# Design review: a helical minibinder for an HxlR-family regulator

The target was an HxlR-family transcriptional regulator from Cyanobacteriota: MQLSQSRNLPKKIPASQPTVAHIVEHTLGCKWMLEVLRLIRQGINRPGAMTRATEGLTTKVLNERLVDLVNFGIVEKVAYPEIPPRVEYKLTAFGSRFVEILDMIDDLEEYCQSRL

The starting binder had 75 residues: SRREELREALRRIDEIFEKLREALPEFFEMMRRRREEEGEGSEELEEIEKKFVEMIMKLREKVEKYKKKIMKALQ

Backbone model:
Amino acid sequence: MQLSQSRNLPKKIPASQPTVAHIVEHTLGCKWMLEVLRLIRQGINRPGAMTRATEGLTTKVLNERLVDLVNFGIVEKVAYPEIPPRVEYKLTAFGSRFVEILDMIDDLEEYCQSRL
Amino acid sequence: SRREELREALRRIDEIFEKLREALPEFFEMMRRRREEEGEGSEELEEIEKKFVEMIMKLREKVEKYKKKIMKALQ
């Protein structure tokens, strides 16, 4: 009887197993956020240039990361009234300090992956 | 030596945790000023705050996993 089996199925996420949504959110958030910040620090601070410089980074994901970084106060959006309009993203003072933390984590990750 | 490298990595991890801990009050101070200056709704600011805290927690989790690997290697 399918009724009893469907009633016993886990709704979606057993507590002991990570969901695909959790894995994707964690991986994409950490990966693309760090890459976007690196691009901005290198002077690649226009959205079109960012996607061209980074294989696999879609415009949708980039825009989501940029919104988050602006809302976090890490990055500021600067719009120039040119034709066509030009938008740039720049690190704030807080953002510069935050990037330093991310650099330290990257160095640790590289050390662990190469030496452990 | 390898043990000296592992101990240095642990010192750098402690520094990372300290800096991550310091980033939270700085962020919330910026959000407090934003509430006072702009008058934004608390629900919108709460969502931004939740995302930032989640990001910090994920970064801490990443560093904690490497700390465990280093501690195991020191055994």

The site was largely helical. The binder's two helices covered a hydrophobic stretch of the target running from F72, F94 and F98 through I101, I105 and L108 to Y111 and C112. Along its edges, target D68, R97, E109 and R115 formed salt bridges with the binder.

All structures and binding effects described here were computed, not measured. Each candidate was made from the best design so far, called the reference, and compared with it.

## Candidate 1: K19→A and K51→Y

Binder K19 lay against target I101 and M104, while K51 touched target F72 and paired with D68. The binder with both mutations was predicted to match the reference and was not kept. A19 retained only target I101, and Y51 only F72, suggesting that the salt bridge was dispensable here.

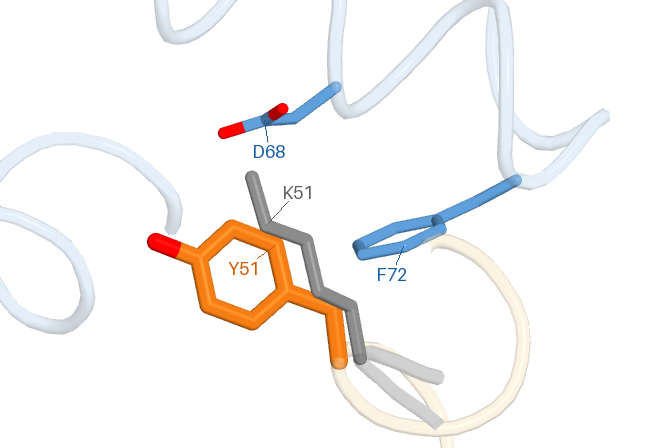
K51→Y beside target D68 and F72, with the old side chain gray, the new one orange and target residues blue. Only one of the repeated predictions is pictured each time, with dashes for its possible hydrogen bonds; a bond that most other predictions lack is treated as absent in the text.

## Candidate 2: K58→R and Y66→F

Binder K58 grazed target H26. Y66 rested on target L108, E109 and C112, hydrogen-bonding to E109. The variant was modelled as neither stronger nor weaker, so the reference stood. R58 remained peripheral. F66 kept the packing without the hydrogen bond, so the ring probably mattered more than its hydroxyl.

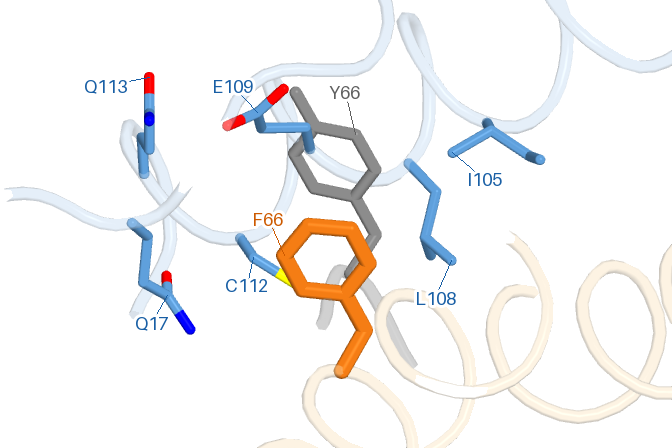
Y66→F among target L108, E109 and C112.

## Candidate 3: E26→D, E54→Q and L59→R

Binder E26 touched target F94 and paired with R97, E54 had no steady partner, and L59 sat against target F98, L102 and I105. The short version: predicted binding was far worse, and the candidate was dropped. It could not be placed reliably on the target, leaving its contacts unknown. Burying arginine's charge among hydrophobic residues was a plausible cause, although no mutation was isolated.

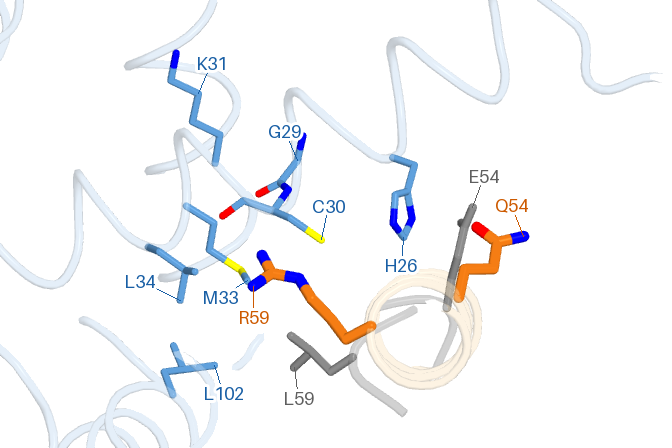
L59→R and E54→Q, laid onto the reference pose, near target H26, M33, L34 and L102.

## Candidate 4: K58→E and K69→M

Binder K58 and K69 only brushed target H26 and L116, respectively. With both replaced, predicted binding matched the reference, which was retained. E58 hydrogen-bonded to target T27 and M69 settled against L116, but these added contacts brought no evident advantage.

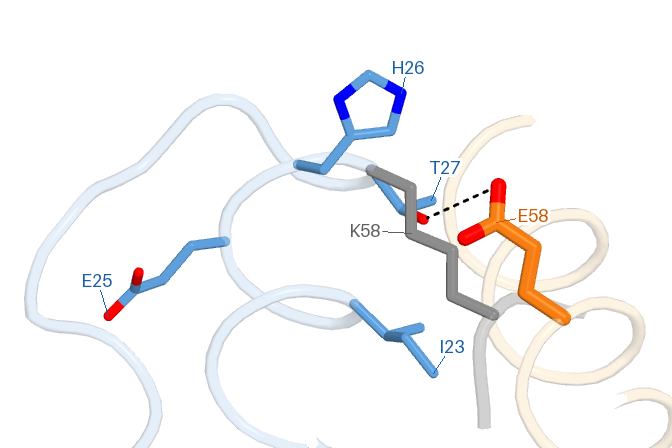
K58→E near target H26 and T27.

## Candidate 5: A9→V and I48→A

Binder A9 touched target Y111, and I48 leaned on target N71. This variant was predicted to be the stronger binder and became the reference.

The pose shifted, with V9 still on target Y111 and A48 now on F72. Binder E5 gained a hydrogen bond to target Y111 and K19 a salt bridge to target E100, while K51 lost its bridge to target D68. More bulk at one end and less at the other may have seated the helices better, but neither mutation could be credited alone.

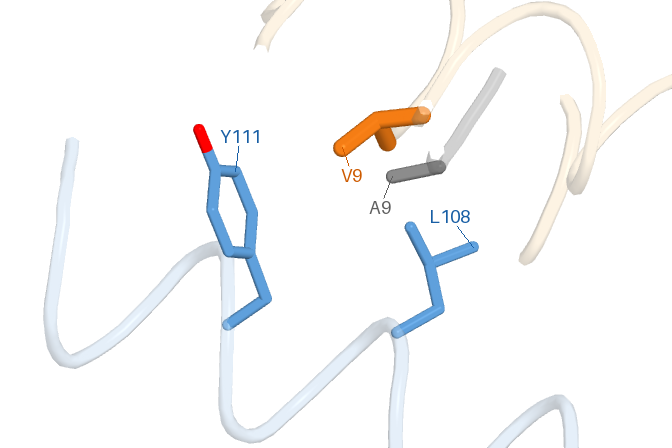
A9→V beside target L108 and Y111.

## Candidate 6: V9→A, M31→K and K58→Y

In the new reference, binder V9 touched target Y111, M31 grazed target N71 and F72, and K58 lay on target I23. In short, the prediction was for no change in binding, and nothing was carried forward.

In a shifted pose, A9 still met target Y111, and binder K31 hydrogen-bonded to the backbone of target N71. Y58 spread across target T27, C30, K31 and L34. Any benefit from that broader contact may have been offset by the other mutations.

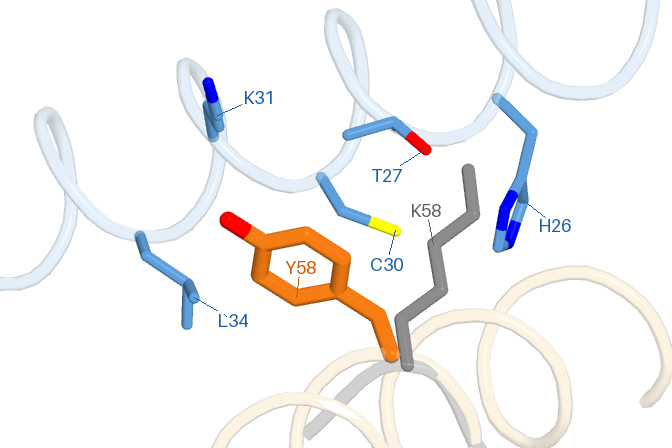
K58→Y near target T27, C30, K31 and L34, with the old binder laid onto the new pose.

## Candidate 7: L6→K, E26→T and V63→I

Binder L6 contacted target Y111, E26 met target F94 and R97, and V63 touched target I105. The mutated binder was computed to equal the reference and was set aside. The pose moved, K6 found no steady partner, T26 kept target F94 without the R97 salt bridge, and I63 stayed on target I105. New packing, including binder V9 against target C112, may have compensated.

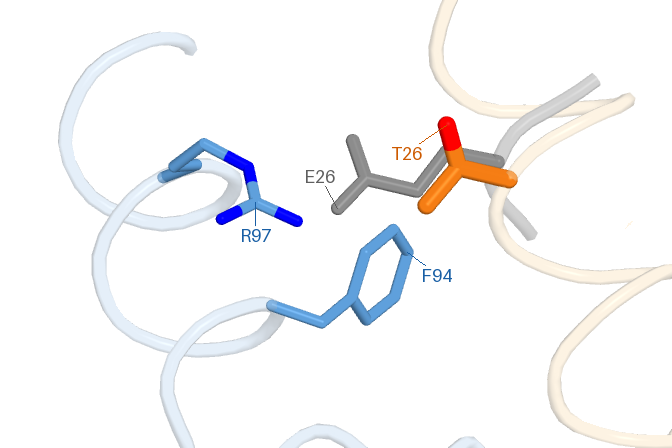
E26→T beside target F94 and R97.

## Candidate 8: R34→F and K65→Q

Binder R34 hydrogen-bonded to target N71 and the backbone at V70 and N71, while K65 touched target Q17. The variant came out neither stronger nor weaker in prediction, leaving the reference in place. F34 lay against target G73, Q65 made no steady contact, and binder K62 lost its bridge to target E109. These polar edge contacts appeared replaceable.

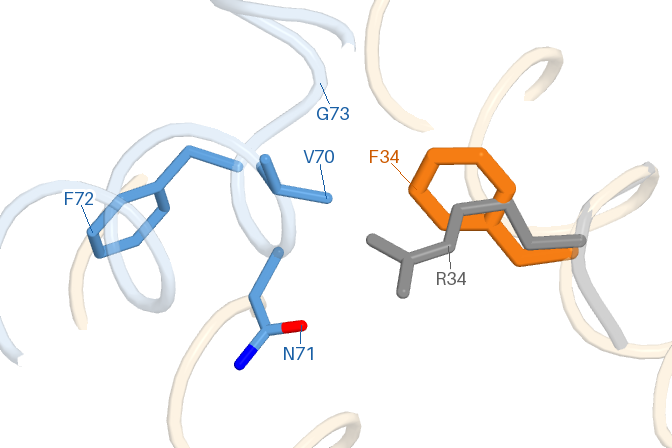
R34→F near target V70, N71, F72 and G73.

## Candidate 9: A48→I and I70→V

Binder A48 touched target F72, and I70 nestled against target Y111, C112 and L116. The short version: worse expected binding, so neither mutation was kept. I48 reached target N71 and F72, whereas the shorter V70 only skimmed C112 and L116. Lost packing at position 70, restored bulk at 48, or both could have been responsible.

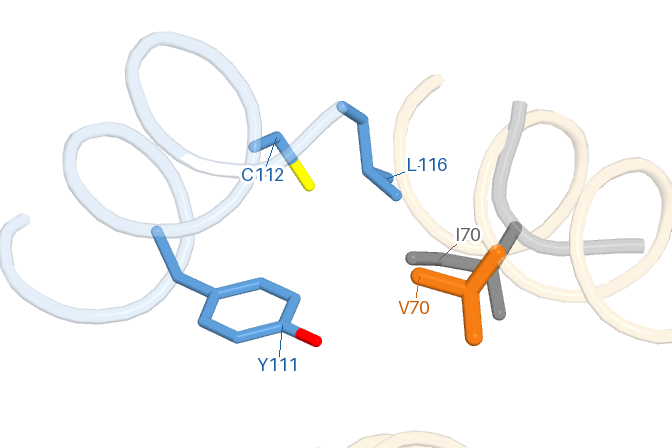
I70→V beside target Y111, C112 and L116.

## Candidate 10: E54→G, M55→V and K58→W

Binder E54 touched target T27, M55 lay against target V24, T27, L28 and F98, and K58 met target I23. The binder with these three mutations was predicted to outbind the reference and replaced it.

W58 covered target H26, T27, C30, K31 and L34. V55 fitted against target M33 and F72, and the G54 backbone hydrogen-bonded to target H26. Binder K51 also regained its bridge to target D68. The broad indole ring, with smaller neighbours making room, probably suited this patch. Tyrosine had reached much of the same surface in candidate 6 without a net gain, so coverage alone did not explain the result.

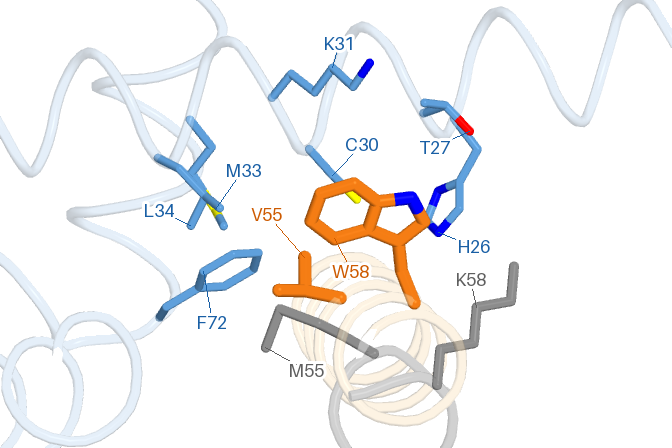
M55→V and K58→W among target H26, T27, C30, K31, M33, L34 and F72.

## Candidate 11: E5→M and M30→F

Binder E5 packed against and hydrogen-bonded to target Y111 and paired with R115, while M30 touched target F94. The variant was modelled as no stronger or weaker and was not adopted. M5 scarcely reached target Y111. F30 turned to target F72 and G73 as binder F27 picked up F94, a rearrangement that may have balanced the lost polar contacts.

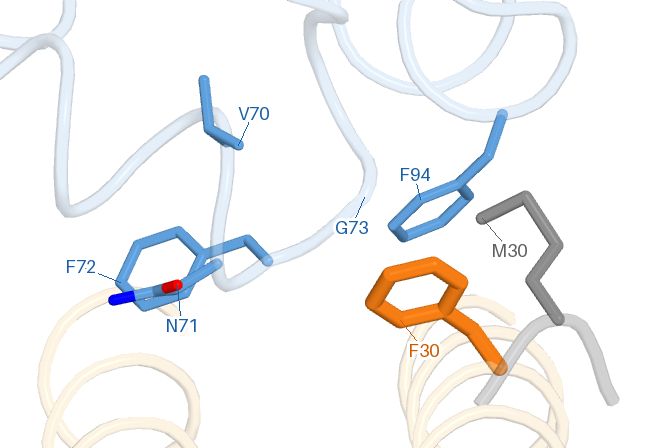
M30→F near target F72, G73 and F94.

## Candidate 12: V55→M and W58→E

Binder V55 sat on target M33 and F72, and W58 covered the target patch from H26 to L34. In brief, binding was predicted to be far worse, and the reference stayed.

M55 returned to target V24, T27, L28 and F98. E58 touched target I23 and hydrogen-bonded to T27, while binder G54 lost its bond to target H26. Glutamate had been tolerated in place of lysine in candidate 4, so the likelier problem was losing the valine and tryptophan packing.

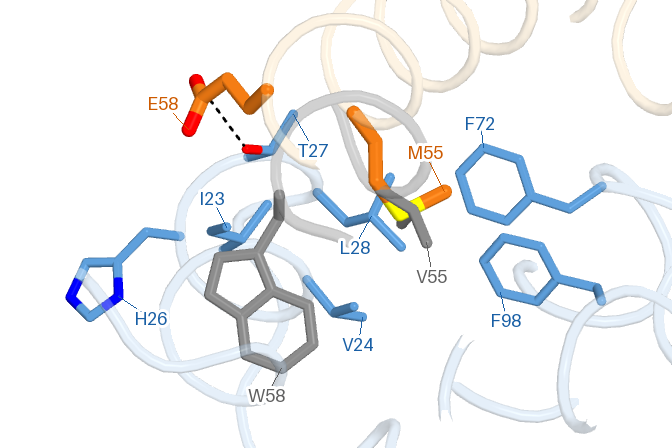
V55→M and W58→E near target I23, V24, T27, L28 and F98.

## Candidate 13: I13→V, E26→N and L59→P

Binder I13 touched target L108, E26 met target F94 and R97, and L59 contacted target F98, L102 and I105. This binder fell far below the reference in predicted binding and was discarded.

The pose shifted, and V13 only grazed target L108. N26 touched target A93 and F94 and hydrogen-bonded to R97. P59 kept only target F98. Proline probably cost packing and strained the helix, though the other mutations may have contributed.

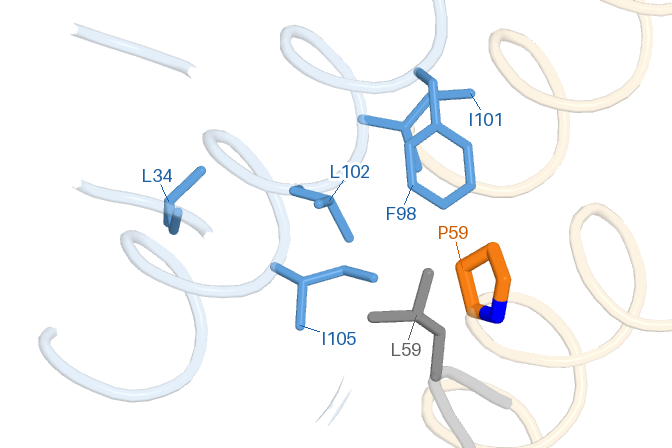
L59→P among target F98, L102 and I105.

## Candidate 14: E5→D and V55→E

Binder E5 engaged target Y111 and R115, and V55 rested on target M33 and F72. The variant was computed to be much the weaker binder and was rejected. In the altered pose, D5 preserved both the hydrogen bond and the salt bridge, but E55 merely brushed target L28. A carboxylate's poor fit to that hydrophobic spot seemed the more likely cause.

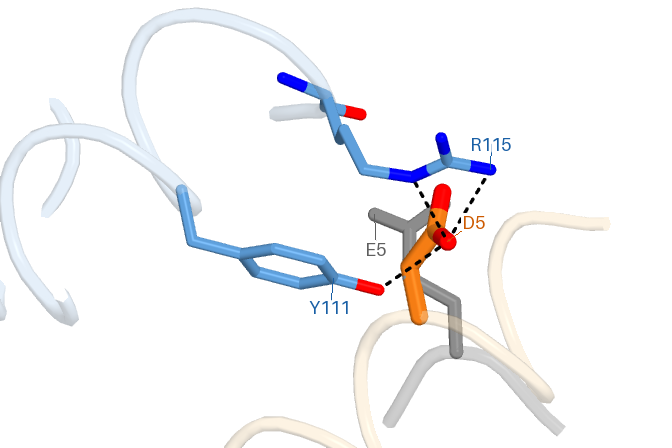
E5→D beside target Y111 and R115, with the old binder laid onto the new pose.

## Candidate 15: V9→I, K51→F and L59→Y

Binder V9 touched target Y111, K51 met target D68 and F72, and L59 lay on target F98, L102 and I105. The short version: far worse predicted binding, with nothing carried forward.

I9 extended to target C112 and L116, and F51 contacted target V24, L28, F72 and F98. However, Y59 retained only target I105, and binder F27 and F52 both left target F72 as the pose moved. The larger side chains may have pushed the central interface out of register.

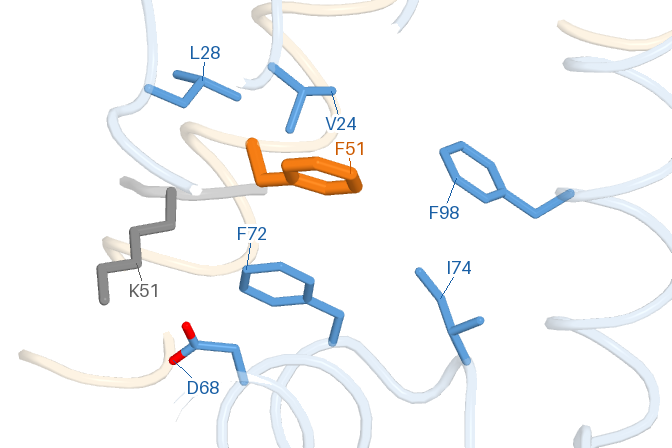
K51→F near target V24, L28, D68, F72 and F98.

## Candidate 16: R34→L and V55→I

Binder R34 hydrogen-bonded to the backbone of target N71, and V55 touched target M33 and F72. The binder with both mutations was predicted to underperform the reference and was dropped. Binder L34 had no steady contact. I55 kept valine's partners, but W58 lost target H26. Since replacing R34 had been tolerated in candidate 8, crowding at position 55 was a reasonable, unproven explanation.

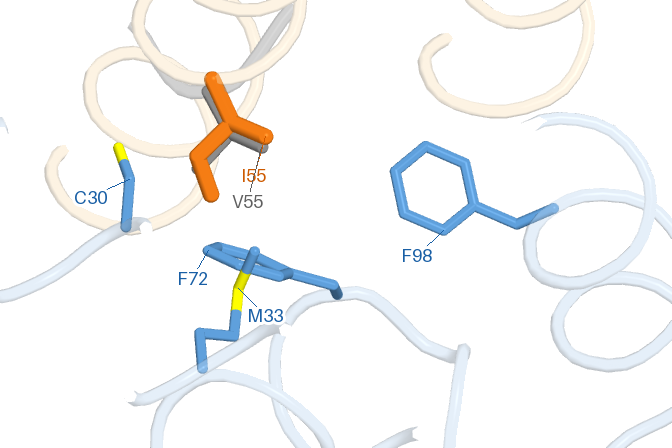
V55→I among target C30, M33, F72 and F98.

## Candidate 17: E15→D, F27→T and F52→H

Binder E15 grazed target M104, F27 touched target F72, and F52 sat among target F72, F94 and F98. The variant was modelled as a far weaker binder and was not kept. D15 contacted target M104, T27 only skimmed target F94, and H52 met target F72 and I74. Exchanging two phenylalanines for smaller, more polar residues probably broke up the shared aromatic cluster.

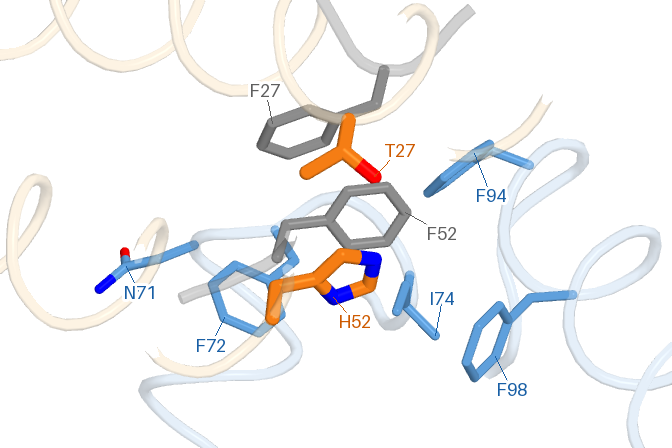
F52→H and F27→T near target F72, I74, F94 and F98.

## The final design

Candidate 10 was the best design overall: SRREELREVLRRIDEIFEKLREALPEFFEMMRRRREEEGEGSEELEEAEKKFVGVIMWLREKVEKYKKKIMKALQ

It carried A9→V, I48→A, E54→G, M55→V and K58→W, and its predicted binding was far better than the starting binder's, with a confidently modelled interface.

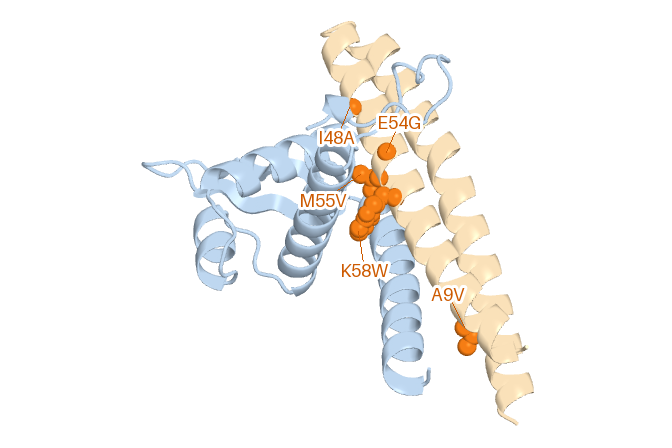
The final complex, with the target pale blue, the binder pale orange and side chains that differ from the start as orange spheres.

## What this target wants from a binder

The predictions favored a closely fitted hydrophobic centre: binder F27 and F52 at the target's F72, F94 and F98 cluster, and L59 against target F98, L102 and I105. Beside it, they favored compact V55 on target M33 and F72, together with G54 and a large aromatic, W58, across the target's H26 to L34 patch. Small A48 accompanied this arrangement, as did hydrophobic V9 and I70 near target Y111. Either tyrosine or phenylalanine served at binder position 66.

They disfavored designs with arginine, proline or tyrosine at binder position 59, glutamate or extra bulk at 55 alongside W58, or polar replacements for F27 and F52. Several edge salt bridges and hydrogen bonds could be lost without a net predicted penalty, and extra contacts did not reliably help. Because every candidate combined mutations, these preferences were better supported as combinations than as rules for single residues.